# A nanobody against holo-[acyl-carrier-protein] synthase

A tryptophan sits in a surface loop of our target, holo-[acyl-carrier-protein] synthase from the Terrabacteria group. Nearby lie helices bearing aromatic and charged side chains, and a strand carrying aspartates.

Target sequence: MIRAIGVDIADLSRLKKVWQKHPERFLYRHFTPEEIKYCRAKIDPLESIAARFAAKEAFQKCWPENHGWQDVWVEMEGVKPKLKFSAKITKAMQEDNLVAHLSLSHDKDHAIAMVVLEELV

Starting nanobody: QVQLQESGGGLVQAGGSLRLSCAASGRDFSLLRMGWYRQAPGKERELVATIDILGMTEYADSVRGRFTIARDNAKNTVYLQMNSLNPEDTAVYYCNARDSPRPPGYVERYWGQGTQVTVSS

Backbone model:
Amino acid sequence: MIRAIGVDIADLSRLKKVWQKHPERFLYRHFTPEEIKYCRAKIDPLESIAARFAAKEAFQKCWPENHGWQDVWVEMEGVKPKLKFSAKITKAMQEDNLVAHLSLSHDKDHAIAMVVLEELV
Amino acid sequence: QVQLQESGGGLVQAGGSLRLSCAASGRDFSLLRMGWYRQAPGKERELVATIDILGMTEYADSVRGRFTIARDNAKNTVYLQMNSLNPEDTAVYYCNARDSPRPPGYVERYWGQGTQVTVSS
Repeated sequence: MIRAIGVDIADLSRLKKVWQKHPERFLYRHFTPEEIKYCRAKIDPLESIAARFAAKEAFQKCWPENHGWQDVWVEMEGVKPKLKFSAKITKAMQEDNLVAHLSLSHDKDHAIAMVVLEELV
Repeated sequence: QVQLQESGGGLVQAGGSLRLSCAASGRDFSLLRMGWYRQAPGKERELVATIDILGMTEYADSVRGRFTIARDNAKNTVYLQMNSLNPEDTAVYYCNARDSPRPPGYVERYWGQGTQVTVSS
């Protein structure tokens, strides 16, 4: 059963401006060291960073409790992006029998993320 | 630390407009998620609008199309333009900032003192 859906769009030009104004603090405040390492290895890191920002925002819209930017991150399983969670969120998801599904897309101007929170029966 | 000061509240006739302002002090305003909440007498505080660090906005259904949230990072200020006001909009309006410092699971929220908006019929 679908418990919740969250969607978010990140404007690449606006993200670039924030990142340029705060070249270290933007990254280290919003992303894990592993996310930063992965994204910096890309030819165009901006798209990968924007997708991860949108993913964290999309998850926030479907998760009922407050959490931090570092409590949710994206890891690649092969070519598929997956959401990963801190121990606190992982435990809460397990207790409620929840799984999260992530889909990412982008063009030259925007990145979009969709999160579906599913309750397993 | 972030300190927030609201202004622009007052008495207005139904159908009128007001613009609320929230001046922020402290570090890195452009890295804060900003929002407006309101609380009418005898009711719980409710979300009105949010704006993220990329300028993406969300609105409560009751204000969508009538209210506009905006930010000016050069002035460390967030605004709420309120049009087509009705008596149900009467409330104390609070500015909110969200910061999510480490460790994971910790979220700091900052609130202003509030500004009264009263809409007469």

All structures and binding outcomes here are computed, and none has been measured. Numbering runs sequentially along each chain, without an antibody scheme. Mutations are always in the nanobody, and each design is built on and compared with the reference, the best design so far.

## Charges in the binding loops

Is the D52→G/R102→P design a better binder than the starting nanobody? Prediction: yes, it is better, and it becomes the reference.

In CDR2, D52 lies near the target's D8 and E57, so glycine probably relieves repulsion. In CDR3, proline keeps the arginine's contact with target Q70 and adds packing on target R29. We cannot divide the credit.

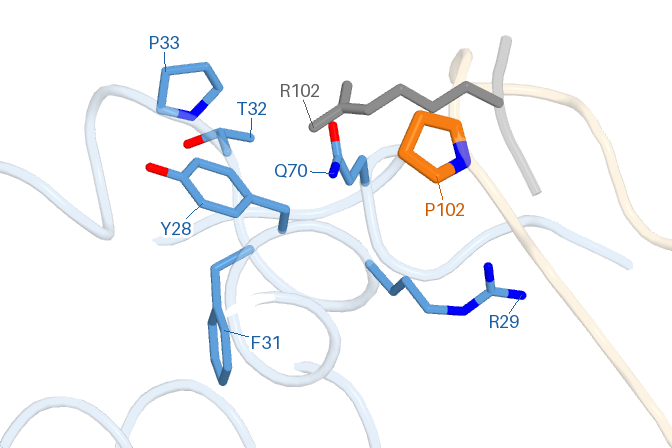
R102→P near target R29 and Q70, with the old side chain gray, the new one orange and target residues blue. Each close-up shows one of several predicted models, with close polar atoms joined by dashes; the text goes by what most predictions agree on, which may be fewer bonds.

Would S30→M/L31→Q disrupt binding? Prediction: yes, severely.

In the reference's CDR1, S30 hydrogen-bonds to target H22, while L31 rests on target H22, R25 and F26. No reliable pose emerges for the mutant. Methionine lacks serine's hydroxyl, and polar glutamine may suit this aromatic patch poorly.

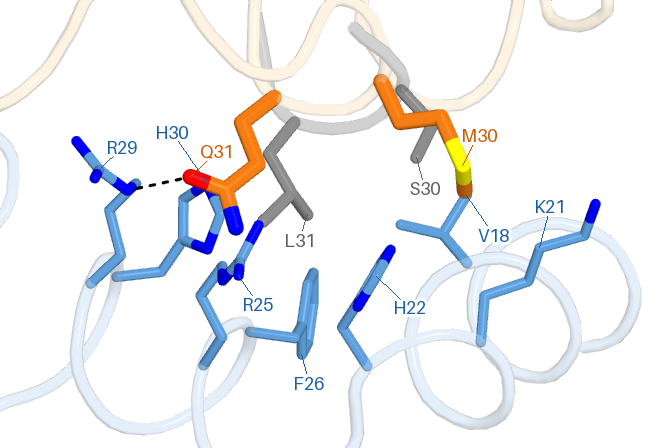
S30→M/L31→Q beside target H22, R25 and F26.

## CDR2 between strand and helices

Is there any binding penalty from L54→R/R109→H? Prediction: yes, a large one.

L54 nestles against target A10, L15 and F53, its backbone bonding to target R14. CDR3's R109 hydrogen-bonds to target N66. The mutant cannot be placed confidently. Arginine may be too long for the pocket, or histidine too short for the bond.

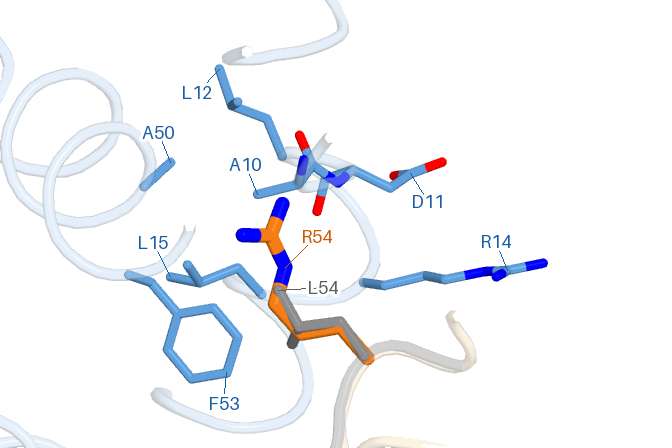
L54→R laid onto the earlier pose, near target A10, R14, L15 and F53.

Would you expect L54→P/G55→D/R109→G to loosen the nanobody's hold? Prediction: yes, greatly.

The pose is again uncertain. Proline constrains the backbone at the pocket, aspartate replaces a flexible glycine that grazes target R14, and R109's bonding side chain disappears. Any of these could matter.

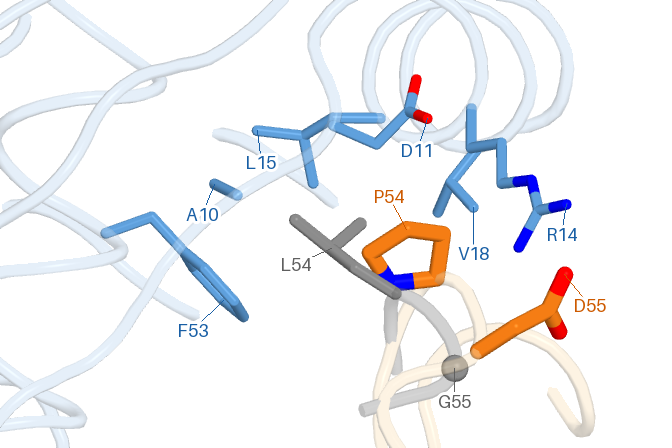
L54→P/G55→D near target D11, R14 and F53.

Is R33→Q/L54→I/S100→F a better binder than the reference? Prediction: no, it is far poorer.

CDR1's R33 forms a salt bridge with target E57 and lies against target Q60 and W69, while CDR3's S100 touches target G68. Without a dependable pose, we may suspect the lost charge, though isoleucine's branching or phenylalanine's ring could also interfere.

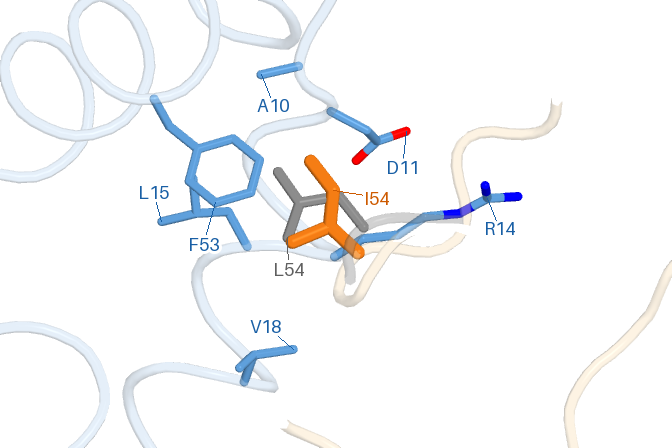
L54→I among target A10, L15 and F53.

## CDR1 and the aromatic patch

Would L31→F/R33→I disrupt binding? Prediction: yes, badly.

Phenylalanine brings a ring to the patch around target F26, while isoleucine cannot form R33's salt bridge with target E57. No trustworthy pose separates their effects.

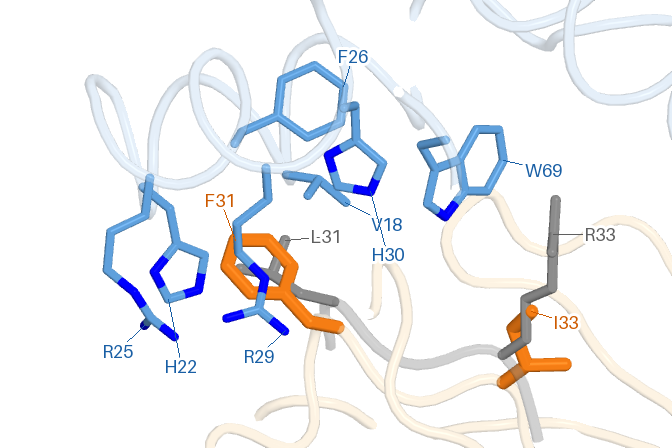
L31→F/R33→I with target F26, H30 and W69.

Does L31→F/M56→S/P104→G carry a binding penalty? Prediction: none; it brings a bonus, and this becomes the reference.

F31 keeps leucine's contacts and also reaches target R29 and H30, so a broad ring seems to suit the patch. In CDR2, S56 trades methionine's packing on target I9 for a hydrogen bond to target D8. In CDR3, G104 largely gives up proline's contact with target Q70 and D71. Since F31 is accommodated here, R33→I is the likelier culprit in the previous design.

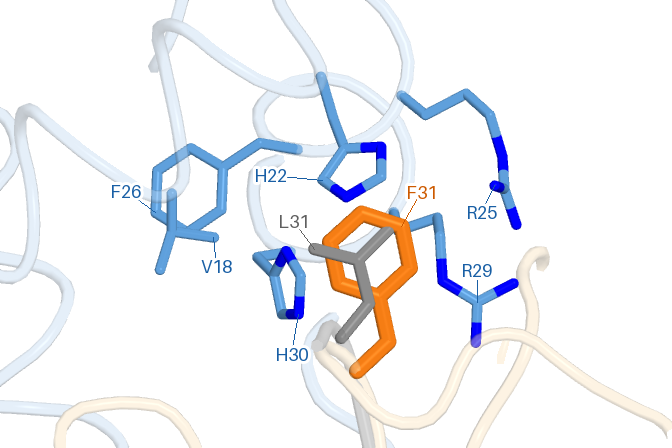
L31→F against target H22, F26, R29 and H30.

Would you expect D28→E/S30→R/S100→M to loosen the hold? Prediction: yes, a great deal.

CDR1's D28 pairs with target R25, S30 brushes target K21 and H22, and S100 touches target G68. The mutant has no convincing pose. Glutamate keeps the charge but alters its reach, and arginine near target K21 might be repelled.

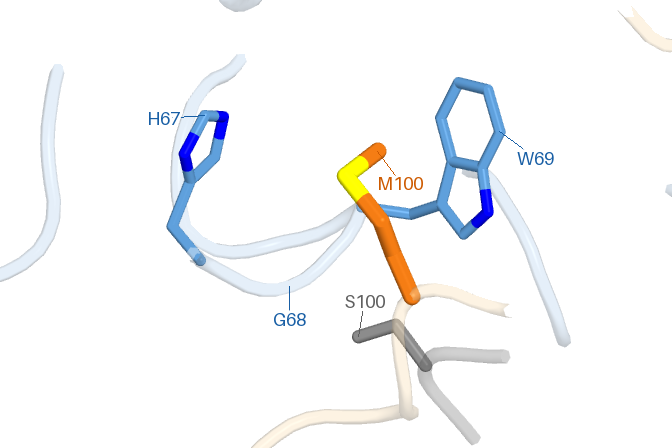
S100→M beside target H67, G68 and W69.

## The pocket and the patch

Is L54→D/D99→N a better binder than the reference? Prediction: yes, it is better, and both mutations carry forward.

The pose shifts. D54 lies against target A10, L15 and F53, and its backbone bonds to that of target D11 in place of leucine's bond to target R14. CDR3's N99 loses the salt bridge to target R29, which the nanobody's D28 picks up. With D54 close to the like-charged target D8, these contacts do not readily explain the gain.

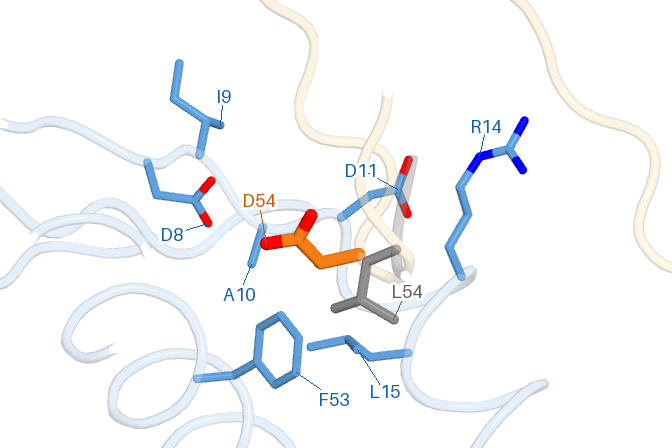
L54→D near target D8, D11, L15 and F53.

Would F31→Y/Y106→S disrupt binding? Prediction: yes, heavily.

F31 is surrounded by target V18, H22, R25, F26, R29 and H30, perhaps leaving little room for a hydroxyl. Serine also removes a CDR3 tyrosine that rests on target N66 and bonds to target K88. The resulting pose is unreliable.

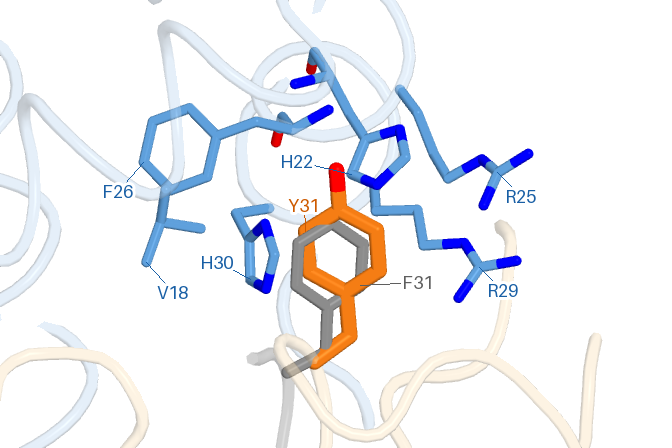
F31→Y among target V18, F26 and H30.

Is there a binding penalty from D54→L/R98→H? Prediction: none, and no bonus either, so the reference stays.

Leucine fills the same pocket, shedding both the repulsion from target D8 and the backbone bond to target D11. In CDR3, histidine loses R98's salt bridge to target E57 and its bond to target Q60. Gains and losses may cancel, but aspartate does not appear essential at 54.

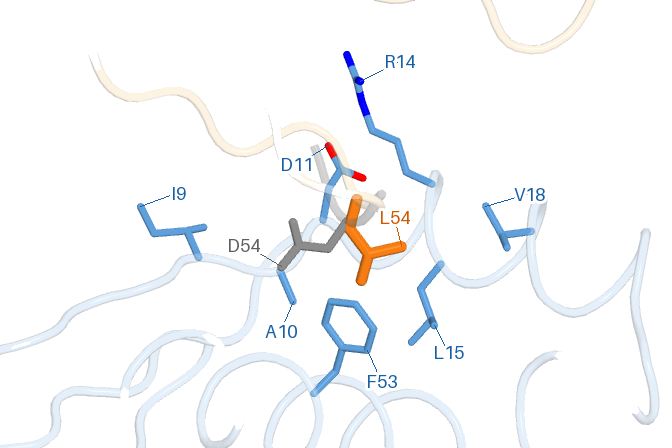
D54→L against target A10, L15 and F53.

Would you expect F31→I/S100→K/Y106→H to loosen the hold? Prediction: yes, sharply.

Isoleucine removes the ring from the aromatic patch. Lysine replaces a serine that bonds to target H30 and touches target W69, and histidine may not reach target K88 as tyrosine does. Lacking a credible pose, we cannot choose among these causes.

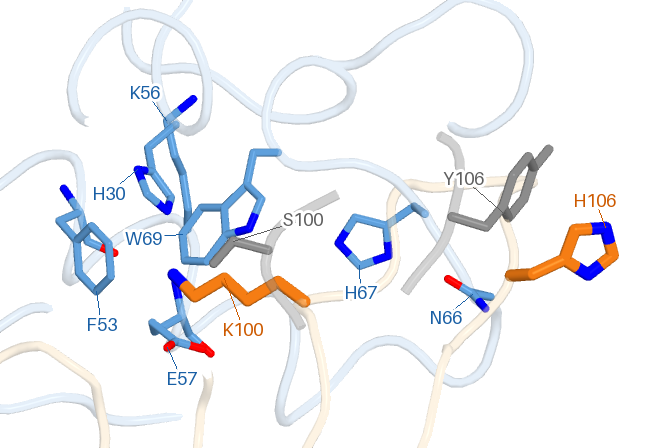
S100→K/Y106→H laid onto the earlier pose, near target H30, N66 and W69.

Is F31→S/S56→G/G105→N a better binder than the reference? Prediction: no, it is much poorer.

No placement is secure. Serine would leave much of F31's patch uncovered, and glycine cannot make S56's side-chain bond to target D8. CDR3's G105 only skims target G68, though its flexibility may matter.

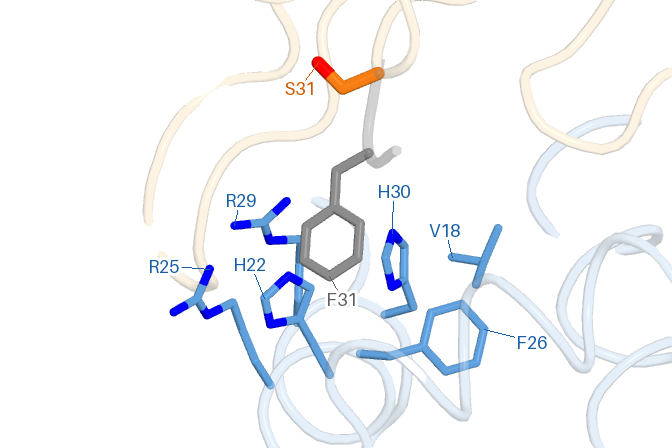
F31→S facing target H22, F26 and H30.

## CDR3 along the tryptophan loop

Would S100→R/P101→S disrupt binding? Prediction: no, binding looks undisturbed, and we keep the reference.

R100 leaves serine's partner, target H30, and stretches along target Q60, H67, G68 and W69, hydrogen-bonding to that loop. S101 exchanges proline's packing on target W69 for a backbone bond. The added contacts bring no net gain, perhaps because the nanobody's D28 loses its bridge to target R29 or because CDR3 becomes less rigid.

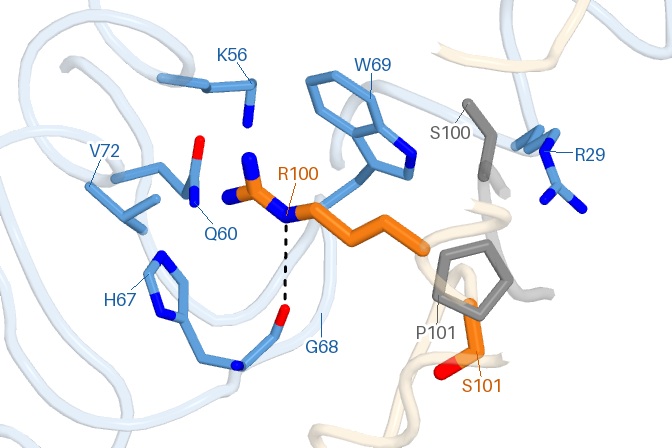
S100→R/P101→S along target Q60, H67 and W69.

Does S100→R/P103→G carry a binding penalty? Prediction: none; it gives a bonus and becomes the reference.

R100 again follows the loop, now also hydrogen-bonding to target Q60 and the backbone of target G68. G103 gives up proline's packing on target Q70, while the retained P101 gains a backbone bond to target W69. Arginine appears in both this design and the previous one, so the difference probably comes from keeping P101, freeing position 103, or both.

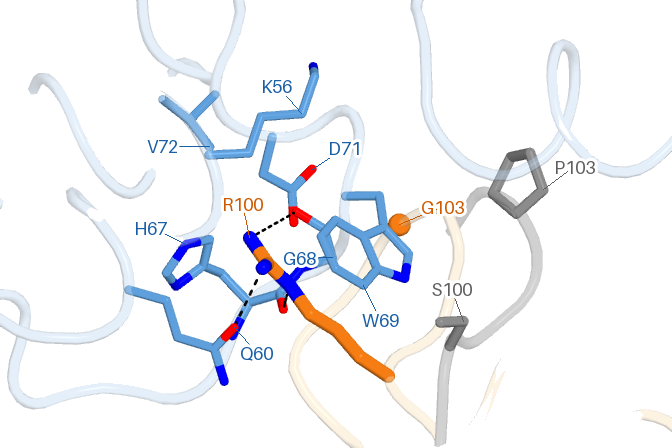
S100→R/P103→G beside target Q60, G68, W69 and D71.

Would you expect P102→D/G105→K to loosen the hold? Prediction: yes, substantially.

D102 still touches target R29 and bonds to the backbone of target Q70, but lacks proline's backbone bond to target W69. K105 loses glycine's light contact with target N66 and H67. R100 gains a salt bridge to target E57 but loses its bonds to the backbone of target H67 and G68. This suggests that CDR3's fit along the loop matters more than an extra charge pair.

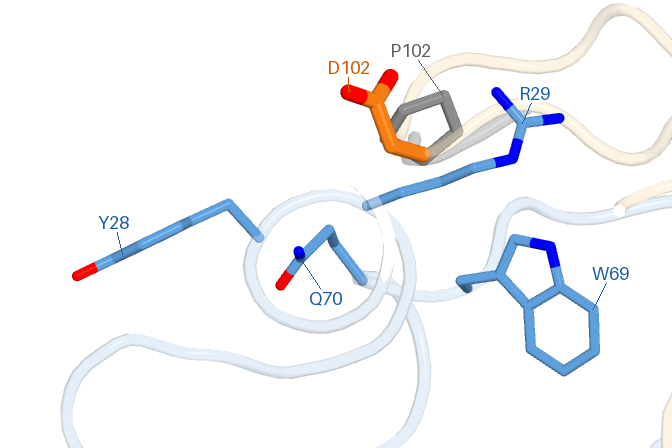
P102→D near target R29, W69 and Q70.

## What this target wants

The best design carries L31→F/D52→G/L54→D/M56→S/D99→N/S100→R/R102→P/P103→G/P104→G. It is predicted to bind far better than the start, with a confidently modelled interface.

Final nanobody: QVQLQESGGGLVQAGGSLRLSCAASGRDFSFLRMGWYRQAPGKERELVATIGIDGSTEYADSVRGRFTIARDNAKNTVYLQMNSLNPEDTAVYYCNARNRPPGGGYVERYWGQGTQVTVSS

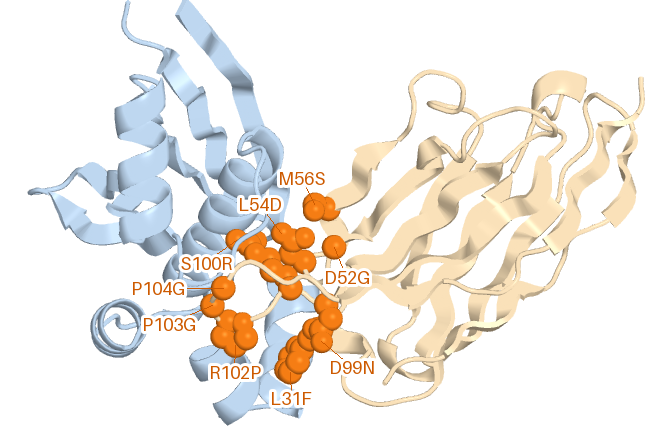
The final complex, with the target pale blue, the nanobody pale orange and side chains that differ from the start as orange spheres.

In CDR1, the predictions favor phenylalanine at 31 against the target's aromatic patch, with D28 and R33 pairing with target R25 and E57. In CDR2, they favor glycine at 52, serine at 56 beside target D8, and aspartate or leucine at 54 near target F53. In CDR3, they favor arginine at 100, prolines at 101 and 102, and glycines just beyond, an arrangement that bonds to the backbone around target W69.

They disfavor designs that strip R33's charge, replace F31 or Y106, put arginine, proline or isoleucine at 54, or add charges at 102 and 105. Because every design combines mutations, these preferences are inferences about individual positions.